Interviewer: The target is a bacterial transcriptional repressor.

Target sequence: MPELNGEEQQKTRWLDQLKAHGYRMTRPRQAVVEAILGDPTHWRPEQVFERARRTYPNLGLVTVYRTLELLQKLGLIRRVHMERGCRSYTLASQEHSHQLICRDCGRVEEFSECDLLETVERLAKRTGYSIEAHWLELLGRCPACLVAG

Starting minibinder: GFERMARRSIRRARRALRRARDPRERFALQEAIGLLEFLLESDDVELHRENGESQLVQFYRALQNAGPDAAQEWKDAIRAVMRAIRHFLRAQ

Predicted structure:
């Protein structure tokens, strides 16, 4: 039997968390979860809807939005702030996430967290907090968009 | 306000659903009811705005694609739901 890839392991984990919190894993909801995890970096609800409909054609848009609300309440996804009029989501699977987001094309890149970890440690020492998670989003323009310019 | 309009529109849509036989018409009514119930239940304003705007487009297309034999009761129910959604969006 082939080993499960990271996507399949993540899917199983999410489905188990939903069940543990009393939510049914219906076929439409599973299609939404699969669509998110199949291209997890940065997406809009309508993109998830179109991808999920390919595997479950009778999917309703309300189901997508109810699933997103549910996943966000469980801390499995989070809303990404973009310039006005652009709303998207990404996985919250890592407790520490650092992203560069291009405001022109929407490209998302992750970057090294070394300097931030030192800052978080200093804050923890000063405040006495046990810091469990942090997210940093830097909004700008990627090199390709700057050249096109 | 919106709550009263939404509950009226849900009642109209449920009446139309009891009589609708075309699977596509039934699906649109179920989506319309589900949306208004969601808007009444949730307090996530940004998610609600996005959902409402996207659904208006879908309902508008459903009305445009309805054949001449589509029941007037169904069309009226969908239009009532769309009016409630527009009212919700203006209040934001």
């Amino acid at each position: 039997m082939p080993e499960l890839n990271g996507e399949e392991q993540q899917k199983t984990r999410w489905l188990d968390q939903l069940k543990a919190h009393g939510y049914r894993m219906t076929r439409p909801r599973q299609a939404v979860v699969e669509a998110i995890l199949g291209d997890p970096t940065h997406w809009r609800p309508e993109q998830v809807f179109e991808r999920a409909r390919r595997t479950y054609p009778n999917l309703g848009l309300v189901t997508v939005y109810r699933t997103l609300e549910l996943l966000q309440k469980l801390g499995l996804i989070r809303r990404v702030h973009m310039e006005r009029g652009c709303r998207s989501y990404t996985l919250a699977s890592q407790e520490h996430s650092h992203q560069l987001i291009c405001r022109d094309c929407g490209r998302v890149e992750e970057f090294s967290e070394c300097d931030l970890l030192e800052t978080v440690e200093r804050l923890a020492k000063r405040t006495g907090y046990s810091i469990e998670a942090h997210w940093l989003e830097l909004l700008g323009r990627c090199p390709a968009c700057l050249v096109a310019g | 306000g919106f709550e009263r309009m939404a509950r009226r529109s849900i009642r109209r849509a449920r009446r139309a659903l009891r009589r609708a036989r075309d699977p596509r018409e039934r699906f649109a009514l179920q989506e319309a009811i589900g949306l208004l119930e969601f808007l009444l239940e949730s307090d996530d304003v940004e998610l609600h705005r996005e959902n409402g705007e996207s659904q208006l487009v879908q309902f508008y297309r459903a009305l445009q694609n309805a054949g001449p034999d589509a029941a007037q009761e169904w069309k009226d129910a969908i239009r009532a739901v769309m009016r409630a959604i527009r009212h919700f969006l203006r209040a934001q």

Designer: Every structure and outcome here is a computed prediction, with nothing measured in a lab.

Interviewer: Is mutating the binder's glutamate 31 to methionine and glutamate 41 to tyrosine likely to strengthen binding?

Designer: No, it probably weakens it. In helix 2, Glu31 hydrogen-bonds to the backbone of the target's Leu61 and Val62, while Glu41 forms a salt bridge with its Arg66. The replacements lack the carboxylates for those bonds, and the mutant has no reliable docked position. Either loss could be responsible.

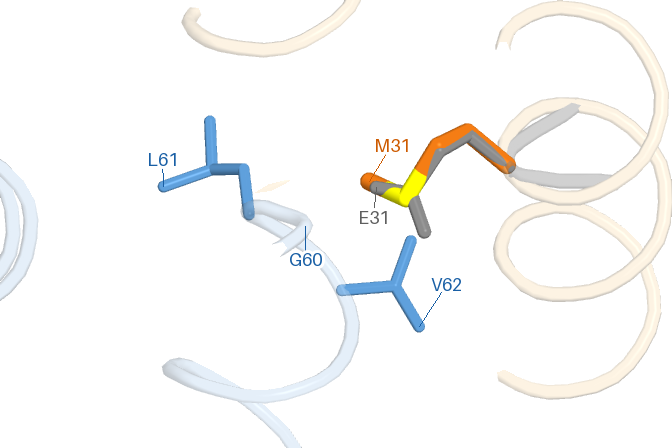
Glutamate 31 to methionine is overlaid on the earlier pose, with the old side chain gray, the new one orange, and the target's Gly60, Leu61 and Val62 blue. These views use one predicted model apiece and draw its polar contacts as dashes; the text goes by what most predictions agree on, which may be fewer bonds.

Interviewer: Does the arginine 49 to tyrosine mutant outperform the starting design?

Designer: No, predicted performance is on par, so the start remains the current lead. Arg49, in helix 3, lies near the target's Arg87, another positive charge. Tyrosine removes that pairing but makes no lasting contact.

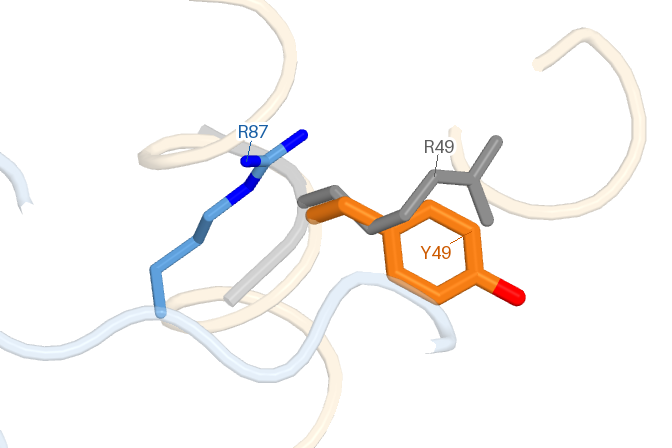
Arginine 49 to tyrosine is shown with the target's Arg87.

Interviewer: Does arginine 49 to isoleucine give better affinity?

Designer: Yes, better predicted affinity, and it becomes the current lead. Isoleucine has no stable target contact either, and the binder's Gly34 loses a backbone hydrogen bond to the target's Arg66. Charge relief alone cannot explain the gain, since tyrosine offers that too. Isoleucine may simply fit this part of the binder better.

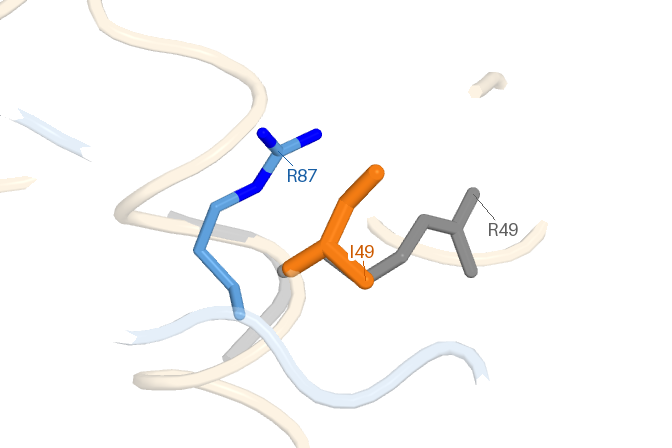
Arginine 49 to isoleucine is shown with the target's Arg87.

Interviewer: Is asparagine 51 to leucine likely to strengthen binding?

Designer: No, it is probably neutral, and it is not kept. Asn51 in helix 3 rests against the target's Tyr65. Leucine also reaches the target's Leu61 and Val62, but the wider hydrophobic contact brings no evident advantage here.

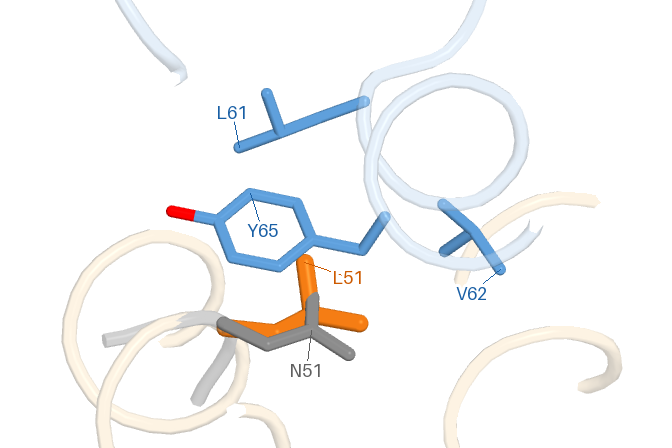
Asparagine 51 to leucine appears beside the target's Leu61, Val62 and Tyr65.

Interviewer: Does the aspartate 44 to alanine mutant beat the current lead?

Designer: No, it is predicted to do far worse. Asp44 sits in a binder loop and forms a salt bridge with the target's Arg79. Alanine is uncharged, and no convincing complex emerges, which suggests that this bridge is an anchor.

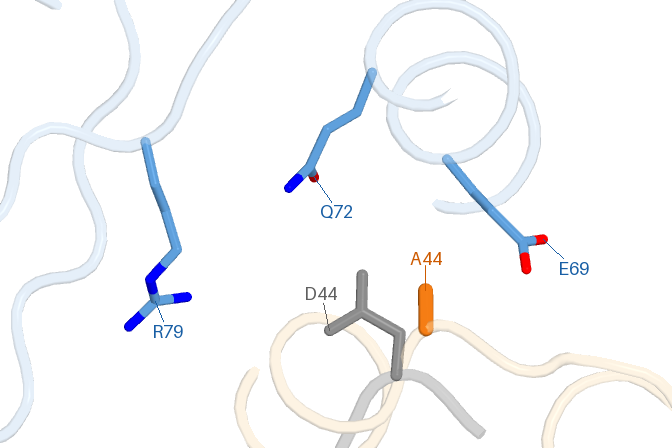
Aspartate 44 to alanine is drawn with the target's Glu69, Gln72 and Arg79.

Interviewer: Does asparagine 51 to aspartate improve affinity?

Designer: No, modelled affinity is far poorer, and the binder's placement becomes uncertain. Aspartate resembles asparagine in shape but would put a charge against the target's Tyr65. Since leucine is tolerated, the likely problem is burying that charge in a hydrophobic patch.

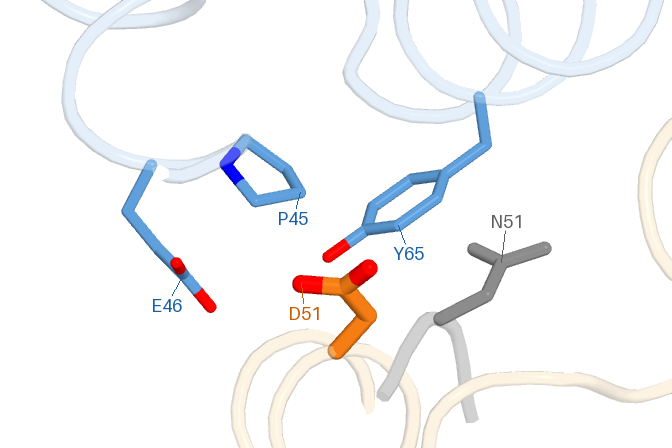
Asparagine 51 to aspartate is overlaid on the earlier pose, near the target's Pro45, Glu46 and Tyr65.

Interviewer: Would leucine 35 to glutamate tighten binding?

Designer: No, it is probably neutral, so leucine stays. Either side chain only grazes the target's Val62 from helix 2, which may be why a charge is tolerated. Elsewhere, the binder's Phe27 and Phe38 gain contacts with the target's Asn58 and Val62, respectively, while its Ser54 loses a hydrogen bond to the target's Glu46.

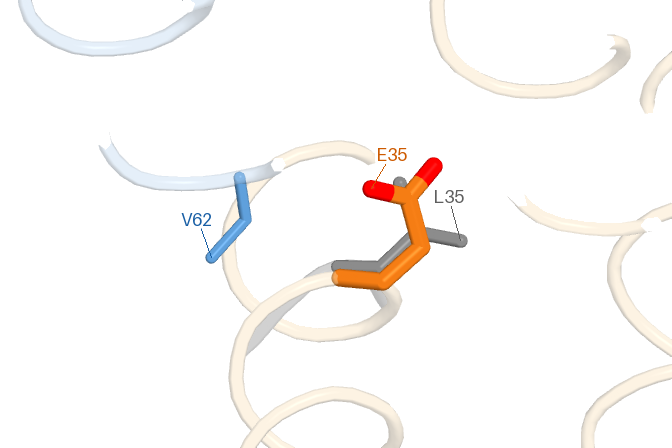
Leucine 35 to glutamate appears with the target's Val62.

Interviewer: Does a mutant with glycine 34 to aspartate and phenylalanine 38 to aspartate outperform the current lead?

Designer: No, it falls far behind in the prediction, with no dependable binding mode. In helix 2, Gly34 only brushes the target's Val62 and Arg66, but Phe38 lies against its Tyr65, Arg66 and Glu69. Losing the ring, adding negative charge near that glutamate and crowding position 34 could all contribute.

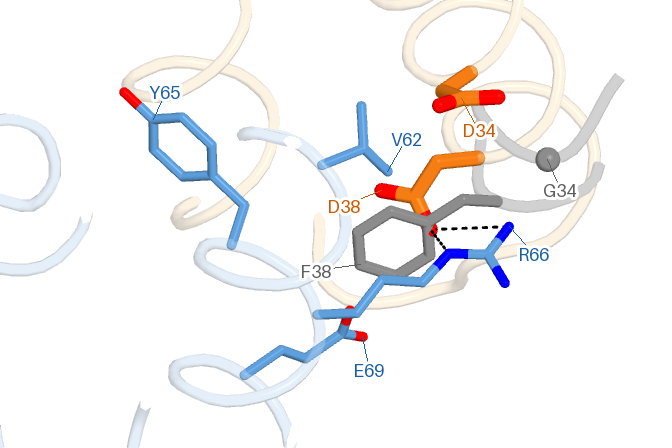
Glycine 34 to aspartate and phenylalanine 38 to aspartate are shown with the target's Val62, Tyr65, Arg66 and Glu69.

Interviewer: Do phenylalanine 38 to arginine and glutamate 46 to aspartate give better affinity?

Designer: No, expected affinity is far poorer, and the docking is unresolved. Arginine would replace the packed ring with a positive charge near the target's Arg66. The binder's Glu46, in helix 3, forms salt bridges with the target's Arg79 and Arg87, which the shorter aspartate may struggle to reach. The two effects cannot be separated.

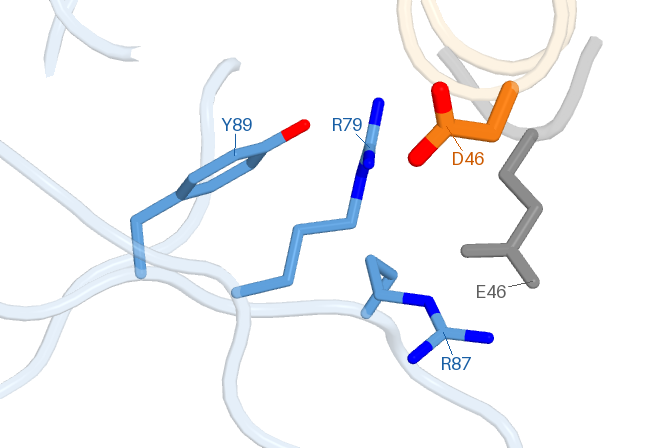
Glutamate 46 to aspartate is overlaid on the earlier pose, with the target's Arg79, Arg87 and Tyr89.

Interviewer: Are glutamate 50 to serine and glutamine 55 to lysine likely to strengthen binding?

Designer: No, they probably weaken it greatly. In the current lead's helix 3, Glu50 touches the target's Tyr65 and Gln55 touches its Leu61, whereas the mutant cannot be placed reliably. Lysine's charge may suit that hydrophobic leucine poorly, though serine could share the blame.

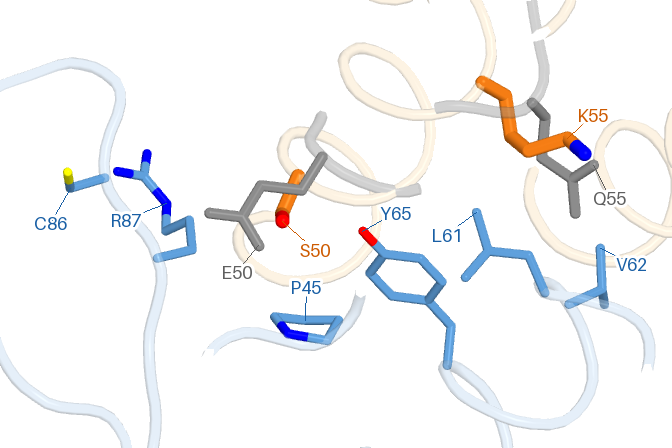
Glutamate 50 to serine and glutamine 55 to lysine appear with target residues including Leu61, Tyr65 and Arg87.

Interviewer: Does the leucine 47 to glycine mutant come out ahead?

Designer: No, it is predicted to underperform by a wide margin, without a credible docked structure. Leu47 nestles against the target's Tyr65 and Glu69. Glycine leaves no side chain to fill that space, and its flexibility may also loosen helix 3.

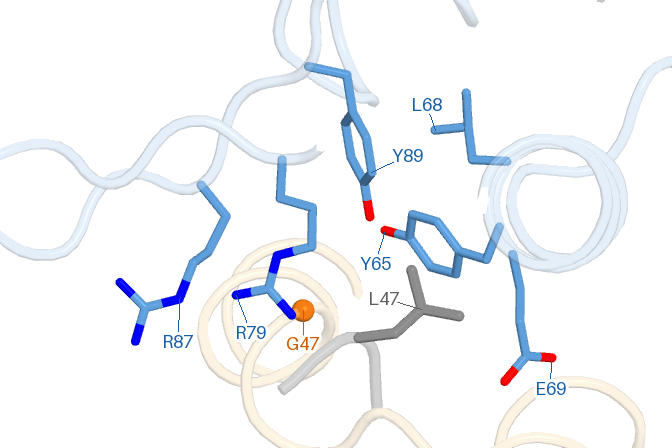
Leucine 47 to glycine is drawn with target residues including Tyr65, Leu68, Glu69 and Tyr89.

Interviewer: Does methionine 82 to isoleucine raise affinity?

Designer: No, computed affinity is poorer. Neither residue keeps contact with the target from helix 4. The binder's Glu50 gains a hydrogen bond to the target's Tyr89, while its Glu31 loses packing against the target's Val62. A branched side chain might disturb the binder's fold, but the contacts do not settle the cause.

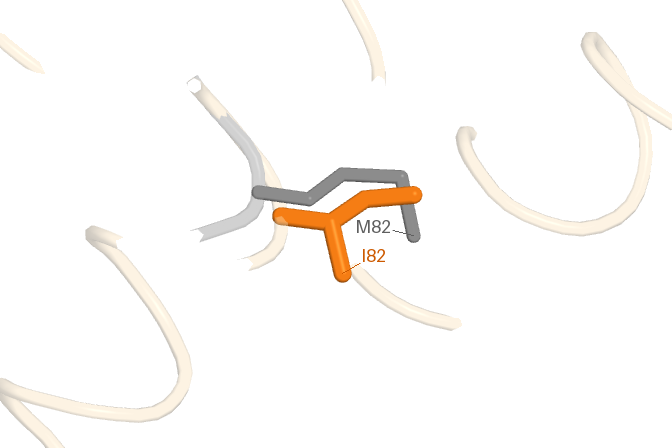
Methionine 82 to isoleucine is shown, with no target residue close enough to draw.

Interviewer: Is glutamate 50 to glycine likely to strengthen binding?

Designer: Yes, likely, and it joins Ile49 in the current lead. Glu50 leans on the target's Tyr65, whereas glycine only skims that ring and the target's Arg87. Removing a bulky, charged side chain may let helix 3 sit more comfortably. Serine is small too, but its effect is confounded by the accompanying Lys55.

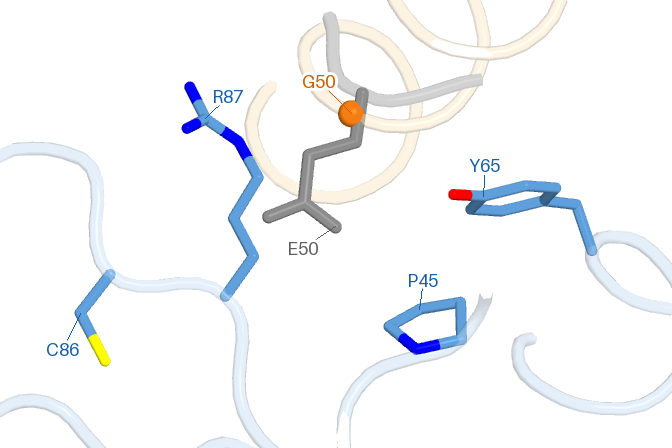
Glutamate 50 to glycine appears with the target's Pro45, Tyr65, Cys86 and Arg87.

Interviewer: Does the tyrosine 60 to alanine mutant outperform that lead?

Designer: No, predicted performance is level, so tyrosine stays. Neither side chain steadily engages the target from this helix 3 position. A salt bridge appears between the binder's Glu53 and the target's Arg87, without apparent benefit.

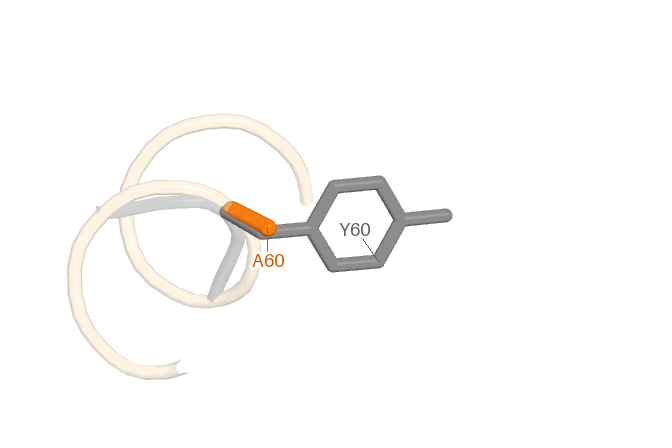
Tyrosine 60 to alanine is shown, with no target residue near enough to include.

Interviewer: Do histidine 48 to lysine and asparagine 51 to leucine give better affinity?

Designer: Yes, better predicted affinity, and both are kept. Leu51 again extends the contact from the target's Tyr65 to its Leu61 and Val62. Position 48, also in helix 3, has no persistent target contact before or after, while the binder's Asp44 gains a hydrogen bond to the target's Gln72. Leucine alone is neutral in the earlier lead with Glu50, so the gain could reflect Lys48, the pair, or leucine's new neighbour Gly50.

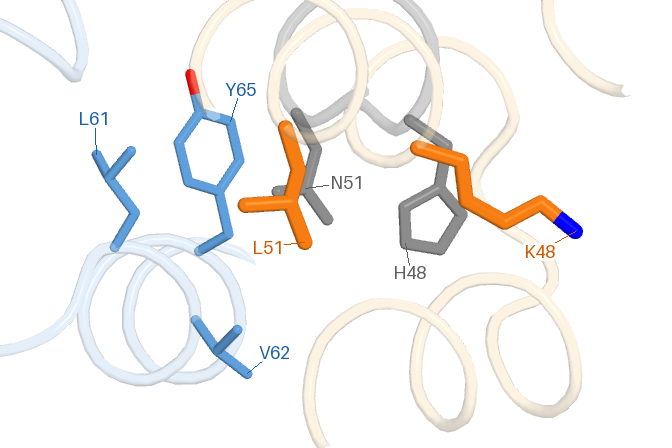
Histidine 48 to lysine and asparagine 51 to leucine are drawn with the target's Leu61, Val62 and Tyr65.

Interviewer: Which design ranks best overall?

Designer: The one carrying Lys48, Ile49, Gly50 and Leu51. It ranks far above the start, with a confidently predicted interface.

Its sequence: GFERMARRSIRRARRALRRARDPRERFALQEAIGLLEFLLESDDVELKIGLGESQLVQFYRALQNAGPDAAQEWKDAIRAVMRAIRHFLRAQ

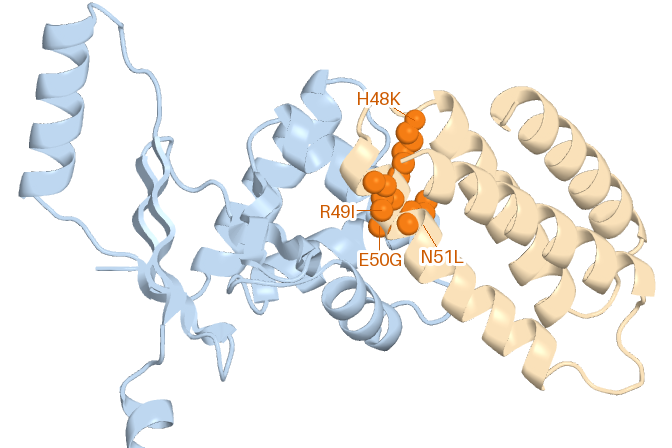
The whole final complex shows the target in pale blue, the binder in pale orange, and side chains that differ from the start as orange spheres.

Interviewer: What does this target want from a binder?

Designer: The predictions favor hydrophobic side chains around the target's Tyr65, supplied by the binder's Phe38, Leu47 and Leu51, with its Phe27 covering the target's Leu59 and Gly60. They also favor isoleucine at binder position 49 and glycine at 50, whose backbone hydrogen-bonds to that tyrosine in the final model.

Around this patch, they favor acidic binder residues: Glu41, Asp44 and Glu46 pair with the target's Arg66, Arg79 and Arg87, respectively, and Glu31 meets the backbone of its Leu61 and Val62. Single mutations support Asp44 and Leu47 most clearly, while the case for Phe38 and the other acids rests on contacts and double mutants. The predictions argue against stripping those side chains or placing a negative charge at binder position 51.